# Mutating a minibinder against the molybdopterin synthase catalytic subunit

The target is the bacterial molybdopterin synthase catalytic subunit.

Target sequence: MLVLTLDQITIQTEDFNVAQEHQCLLQDAPNIGAIVTFTGLVKEFTKDDNTSLFLEHYSTMTEKVLADIIQQAKQRWPIINSRIIHRIGHLQLGEQIVFVGANSPHRSDAFAACEFIIDFLKTEAPFWKKEITSEGESWVDAKESDRKTRERWYNFIESG

Starting minibinder: MKIDLDEFIEILRKLAENPLIEATVFVFPDYLDVQIRIFDPDDPSKYEDYEYEYPLEDGEVIL

Backbone model:
Amino acid sequence: MLVLTLDQITIQTEDFNVAQEHQCLLQDAPNIGAIVTFTGLVKEFTKDDNTSLFLEHYSTMTEKVLADIIQQAKQRWPIINSRIIHRIGHLQLGEQIVFVGANSPHRSDAFAACEFIIDFLKTEAPFWKKEITSEGESWVDAKESDRKTRERWYNFIESG
Amino acid sequence: MKIDLDEFIEILRKLAENPLIEATVFVFPDYLDVQIRIFDPDDPSKYEDYEYEYPLEDGEVIL
């Protein structure tokens, strides 16, 4: 009754094709009842007139955090396959920055799993964001992000 | 030894036809993380977890 589950995680500078990613979620997935996907876009920062973002990460640590988020979701909902793409590097207003997809036998589970992954990705994944404006560059939450990242990775290693 | 990613996944899928085996594959651009959970046949609440990493080059898994 148990089957193989396949989860793909990519952190990349290049854009991605939503239609191709949706097609991949259909493949090798018997008994799918629903596919839920989310595409996050770079949006205008209020009051700062920001023109672009630069994102950076610790590659190995970030990949493990994303995999752990998926594992946590799988403990709660029957996810058959999942996909995370997160971009890094220079991003302009309106560009795609993150894709999350999850499929499940049931609609409600696919929705819940996808939302859970998105929410935890936004709060747990160790990406550092630099806002680039006409007046210069400034890091957003870099110091707090670094502290949380180290603590989380330490606790993950101890519990694994 | 090299094996195409799709063929490797199919082998794992056949392995997971055993109801005591649960398999999860995390695919990253340059490697796989394969997680195998094997349940105790006499106690469904007990299991052992095994984790293996394999390089992935040009769509091929390096064993």

Every structure and outcome here comes from computation, and no affinity has been measured.

## Round 1

The binder takes p.Glu22Asp and p.Phe28Ala, and predicted binding is reduced. Both sit on its second strand, where Glu22 only grazes target Leu2 while Phe28 rests against target Ile9 and Glu63. The variant cannot be placed reliably. Losing the ring is a plausible cause, though neither mutation is tested alone.

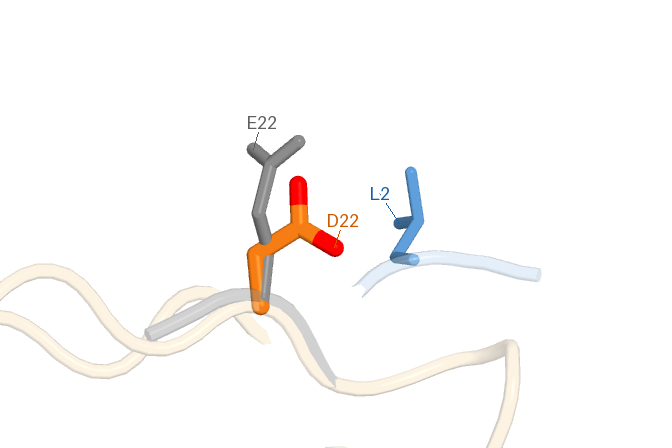
Binder p.Glu22Asp near target Leu2, overlaid on the earlier pose, with the old side chain gray, the new one orange and target residues blue. Each close-up shows one of several predicted models, with close polar atoms joined by dashes; only those that persist from model to model count as bonds in the text.

## Round 2

Together, p.Arg13Gln and p.Val27Arg are predicted to be neutral. Gln13, on the binder's first helix, still leans on target Leu4. Arg27 keeps valine's contact with target Gln8 and its backbone hydrogen bonds to target Asp7 and Ile9, which need no particular side chain. A salt bridge appears between binder Glu51 and target Lys64, but the starting design remains the running best.

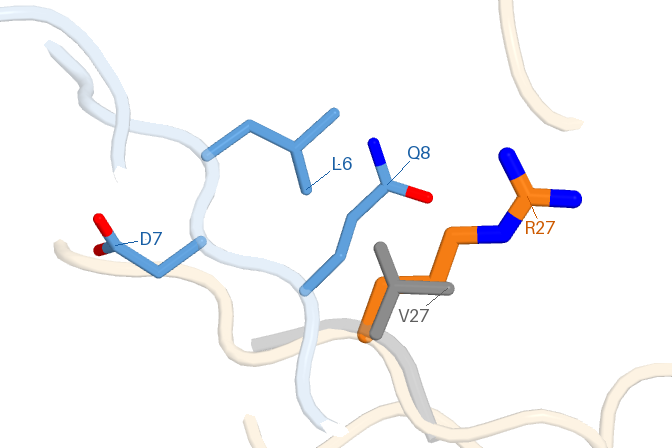
Binder p.Val27Arg beside target Leu6, Asp7 and Gln8.

## Round 3

With p.Ile9Glu, predicted binding is essentially unchanged. The helix residue Ile9 only brushes target Leu4 and Leu6, and glutamate settles against Leu6. This position may be peripheral enough to tolerate a charge. The mutation is not kept.

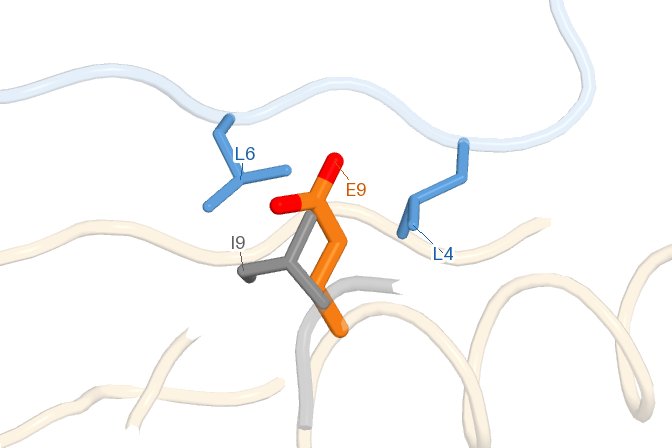
Binder p.Ile9Glu with target Leu4 and Leu6.

## Round 4

The pair p.Ala16Ile and p.Ala23Ile leaves predicted binding unchanged. On the helix, Ile16 adds target Leu4 to alanine's contact with target Val3. On the second strand, Ile23 keeps the backbone bond to target Thr5, adds one to Val3 and also meets Leu4. Isoleucine suits these hydrophobic neighbors, so the contacts do not explain the lack of gain. Neither mutation is retained.

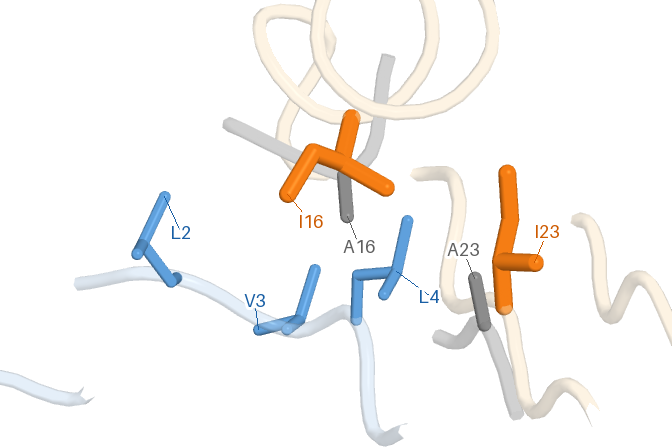
Binder p.Ala23Ile and p.Ala16Ile with target Leu2, Val3 and Leu4.

## Round 5

Combining p.Leu12Asn with p.Ala23Gln is predicted to be deleterious, and no dependable pose emerges. In the running best, the helix residue Leu12 lightly touches target Leu4, and Ala23 bonds to target Thr5 through its backbone. Polar amides may fit poorly beside that leucine, or may unsettle the binder's own fold.

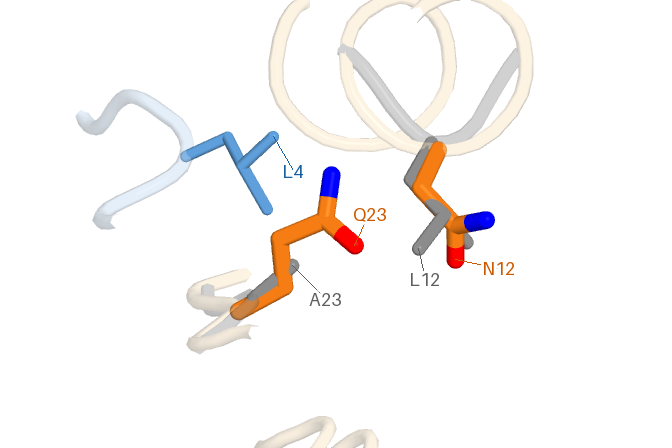
Binder p.Ala23Gln and p.Leu12Asn near target Leu4, overlaid on the earlier pose.

## Round 6

After p.Phe26Asn and p.Glu53Trp, predicted binding is reduced and the docking becomes uncertain. Phe26 reaches from the second strand to target Asp7 and Ile9, and across to Ala67, Ile70 and Gln71 on a target helix. Asparagine is probably too small and polar for that surface. However, tryptophan also removes the salt bridge from Glu53, on the fourth strand, to target Lys64.

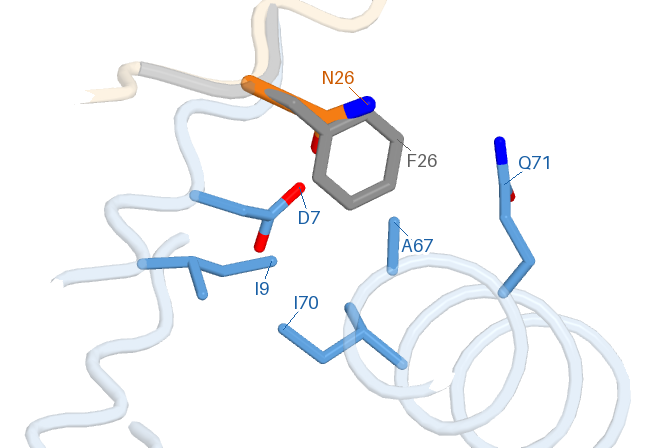
Binder p.Phe26Asn with target Asp7, Ile9, Ala67, Ile70 and Gln71, overlaid on the earlier pose.

## Round 7

With p.Ala23Ile and p.Tyr31Arg, predicted binding is improved. Ile23 again adds contact with target Leu4 and a backbone bond to target Val3. On the third strand, Arg31 replaces tyrosine's hydrogen bond to target Glu63 with a salt bridge, a natural pairing of opposite charges.

The gain comes despite lost links from binder Thr24, Gln35 and Glu53 to target Thr5, Gln71 and Lys64, respectively. Ile23 had a different partner in round 4, so neither mutation can claim the credit alone. Both enter the running best.

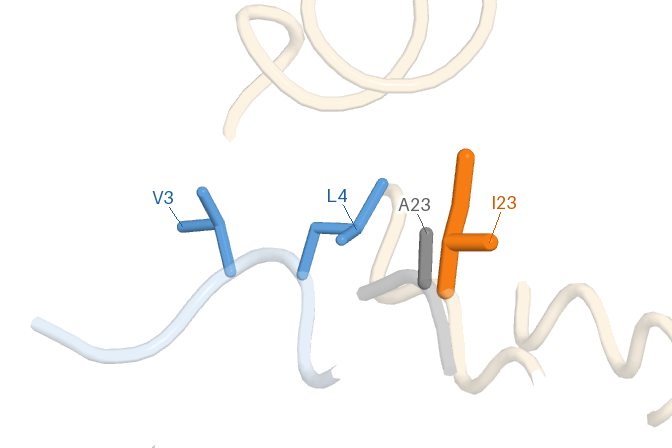
Binder p.Ala23Ile beside target Val3 and Leu4.

## Round 8

The mutations p.Val27Asn and p.Gln35Asn are predicted to be deleterious, leaving no trustworthy pose. Val27 lies against target Leu6 and Gln8 within the paired strands, while Gln35, on the third strand, now hardly reaches target Gln71. Arginine was tolerated at 27, so polarity alone is an unlikely cause. Asparagine's weak preference for strands could matter at either position.

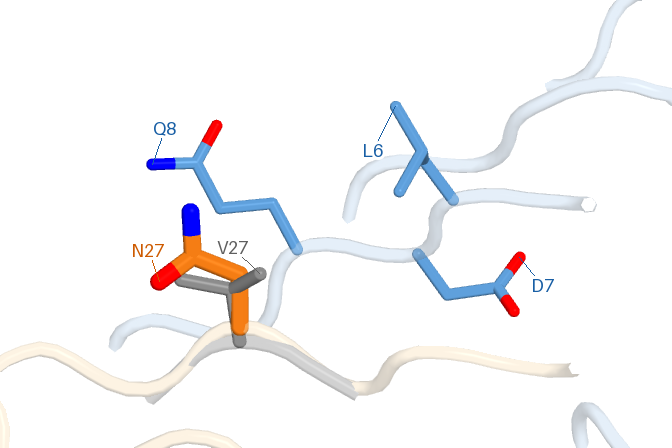
Binder p.Val27Asn with target Leu6, Asp7 and Gln8.

## Round 9

When p.Ile21Tyr joins p.Phe28Trp, predicted binding is sharply reduced. Ile21, early in the second strand, has only a glancing contact with target Val3, whereas Phe28 sits on target Ile9 and Glu63. Either bulkier replacement might crowd its surroundings, but the modelled complex is too uncertain to tell.

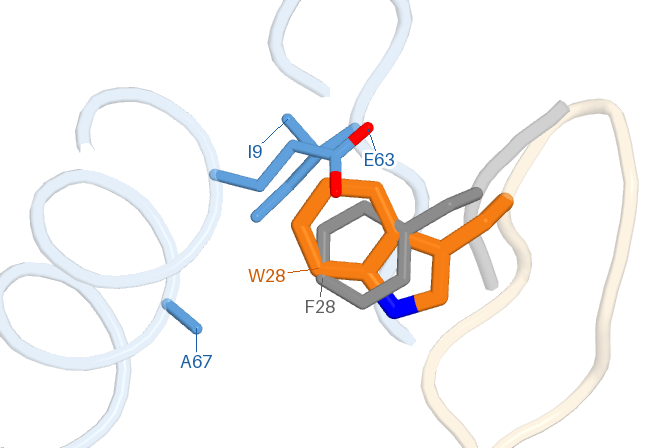
Binder p.Phe28Trp with target Ile9, Glu63 and Ala67.

## Round 10

The combination of p.Arg13Tyr and p.Phe28Arg is predicted to be strongly deleterious, with no credible placement on the target. Arg13 had rested on target Leu4. Arginine at 28 could in principle pair with target Glu63, but would cover target Ile9 less well than a phenyl ring. Every Phe28 replacement so far accompanies a predicted loss, though always alongside another mutation.

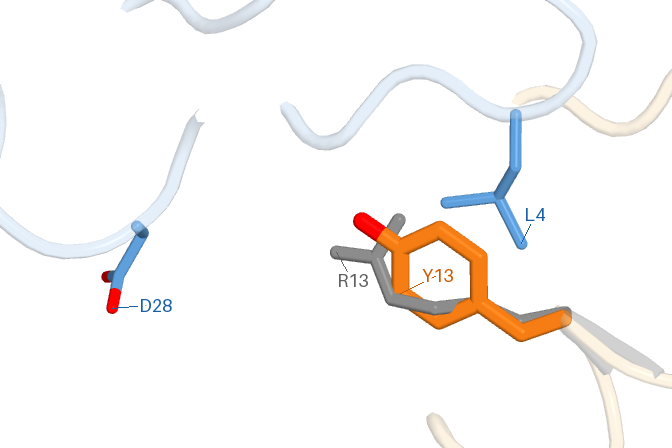
Binder p.Arg13Tyr near target Leu4 and Asp28, overlaid on the earlier pose.

## Round 11

On its own, p.Thr24Ser greatly improves predicted binding. Thr24, on the second strand, only skims target Thr5, Asp7, Gln71 and Lys74, whereas serine forms a hydrogen bond to Lys74 on the target helix. Shedding the methyl group may free the hydroxyl to face the lysine. Ser24 joins the running best.

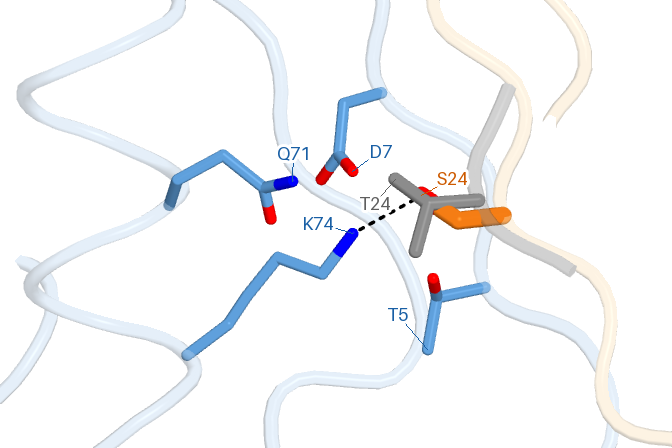
Binder p.Thr24Ser among target Thr5, Asp7, Gln71 and Lys74.

## Round 12

With p.Arg13Leu and p.Val25Tyr, predicted binding is greatly reduced and the binder's position is unresolved. Arg13 had contacted target Leu4. Val25, in the middle of the second strand, had nestled against target Leu6 and made backbone bonds to target Thr5 and Asp7. A large ring might disrupt that pairing, although the helix mutation could also contribute.

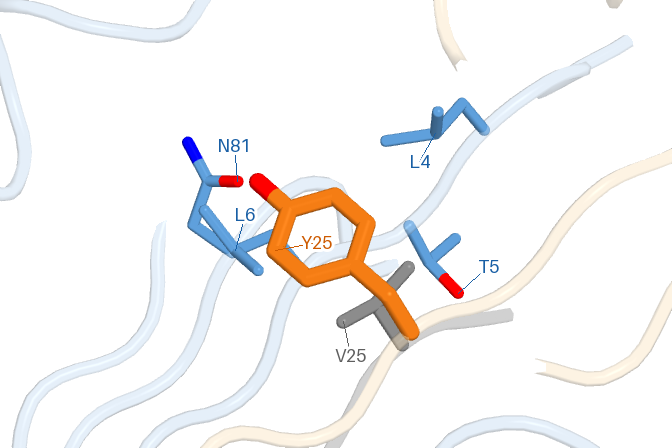
Binder p.Val25Tyr with target Leu4, Thr5, Leu6 and Asn81, overlaid on the earlier pose.

## Round 13

Pairing p.Ile21Ala with p.Phe26His is predicted to be highly deleterious. Ala21 stays marginal, just touching target Leu2 and Val3. His26 gains a hydrogen bond to target Asp7 and keeps contact with target Ile9 and Ala67, but loses Ile70 and Gln71. Elsewhere, binder Pro29 leaves target Thr10 and binder Ile9 meets target Leu6.

As in round 6, a smaller, more polar residue at 26 seems a poor trade for broad hydrophobic coverage. The role of Ala21 cannot be separated out.

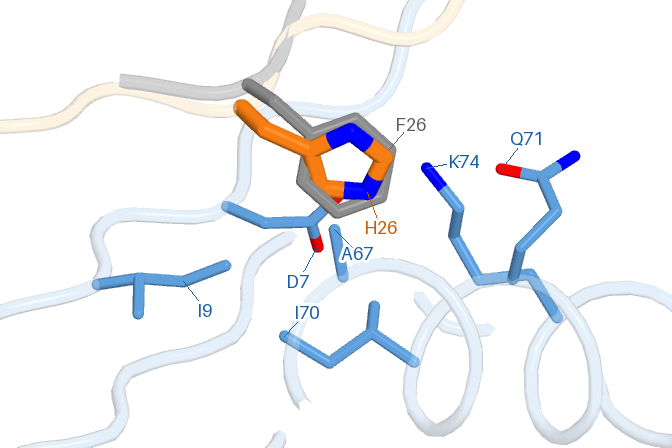
Binder p.Phe26His with target Asp7, Ile9, Ala67, Ile70, Gln71 and Lys74.

## Round 14

The single mutation p.Val27Ala reduces predicted binding. Alanine preserves the backbone bonds to target Asp7 and Ile9 and still touches target Gln8, so the contacts offer no explanation. Val27 stays.

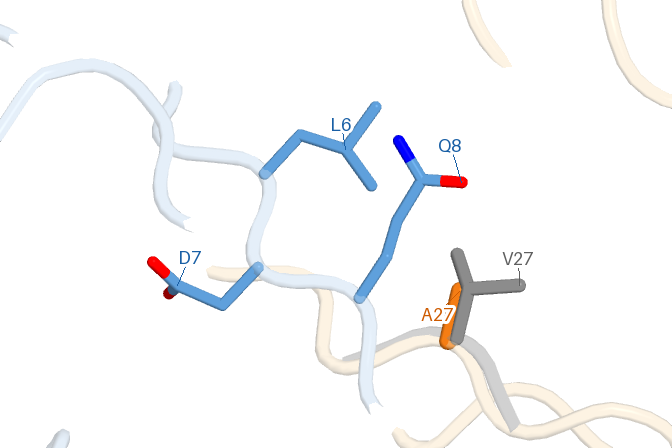
Binder p.Val27Ala beside target Leu6, Asp7 and Gln8.

## Round 15

Together, p.Asp6Lys and p.Pro29Asn are predicted to be beneficial. Position 6, on the helix, has no consistent target contact before or after. In the loop following the second strand, Asn29 keeps proline's contact with target Thr10 and adds a hydrogen bond to the backbone of target Ile11. Binder Phe28 also gains contact with target Ala67.

Unlike proline, asparagine can donate hydrogen bonds, which may help secure this end of the strand. An indirect effect of Lys6 remains possible, and both are carried forward.

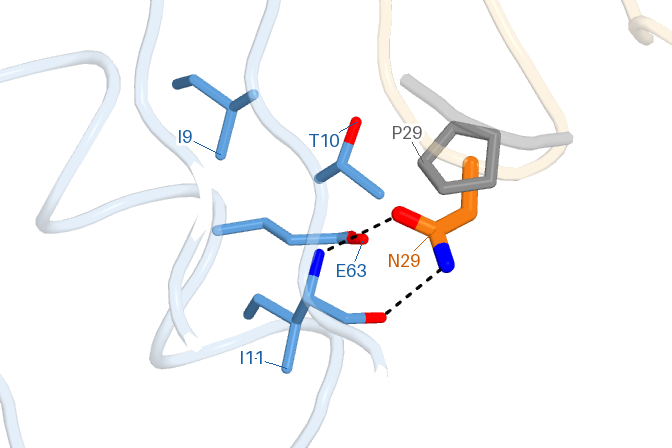
Binder p.Pro29Asn with target Ile9, Thr10, Ile11 and Glu63.

## Round 16

Predicted binding after p.Pro19Glu and p.Val27Ala is unchanged. Loop position 19 makes no lasting target contact with either side chain. Ala27 retains valine's contacts with target Asp7, Gln8 and Ile9, while binder Ile9 comes to rest on target Leu6. The running best stands.

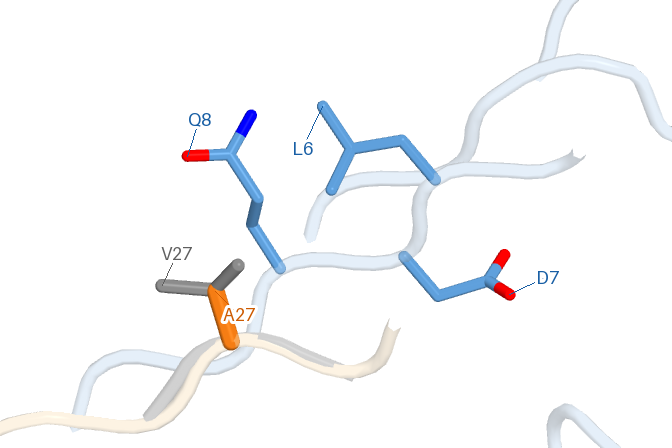
Binder p.Val27Ala near target Leu6, Asp7 and Gln8.

## Round 17

Applied alone to the running best, p.Val27Ala is predicted to be neutral. Its own contacts hold, though binder Arg13 slips off target Leu4 and binder Asp30 approaches the like-charged target Glu63. The same mutation was unfavorable in round 14, so Lys6 and Asn29 may make the design more forgiving here. It is not adopted.

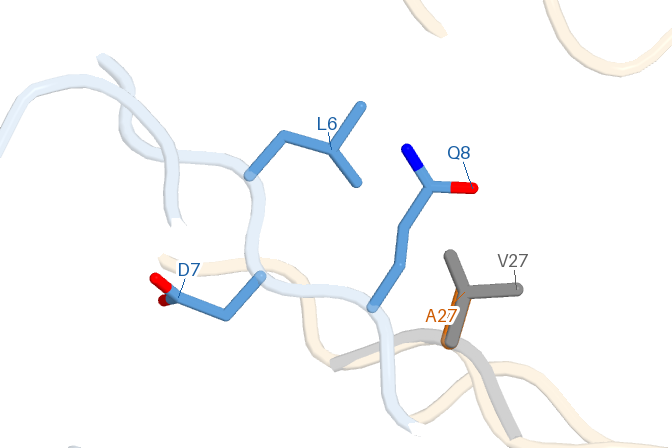
Binder p.Val27Ala alongside target Leu6, Asp7 and Gln8.

## What the predictions favor

The best design overall comes from round 15 and carries p.Asp6Lys, p.Ala23Ile, p.Thr24Ser, p.Pro29Asn and p.Tyr31Arg. Its predicted binding is greatly improved over the start, with a confidently modelled interface.

Final sequence: MKIDLKEFIEILRKLAENPLIEISVFVFNDRLDVQIRIFDPDDPSKYEDYEYEYPLEDGEVIL

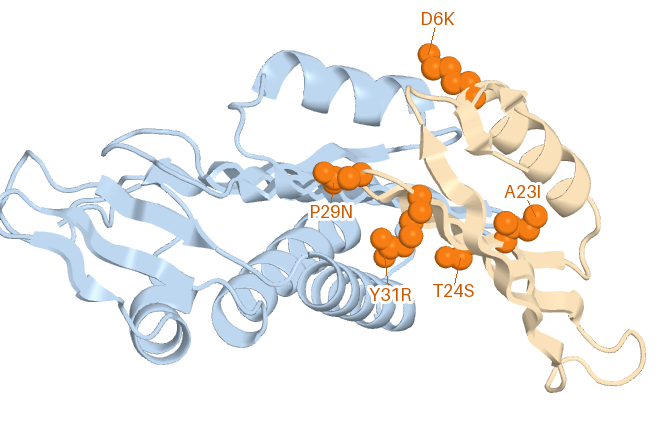
The whole final complex, with the target pale blue, the binder pale orange and side chains that differ from the start as orange spheres.

The predictions favor a binder strand that pairs along the target from Val3 to Ile9, using the backbones of binder residues 23, 25 and 27. Isoleucine at 23 and valine at 25 suit target Leu4 and Leu6. Position 27 is more permissive, with valine the safest choice. From the binder's helix, Ala16 covers target Val3, while Arg13 covers target Leu4 and bonds to the backbone of target Asp28.

Phenylalanines at 26 and 28 span the surface between target Ile9 and the helix running through Glu63 to Gln71. Around them, the favored polar partners are a small hydroxyl at 24 for target Lys74, an amide at 29 for the backbone of target Ile11, and a positive charge at 31 for target Glu63. Of these, only Ser24 shows its predicted benefit in isolation.

The predictions argue against replacing either phenylalanine, or placing a bulky ring at 25, glutamine at 23 or asparagine at 27. Each of these warnings rests on paired mutations, so it remains an inference.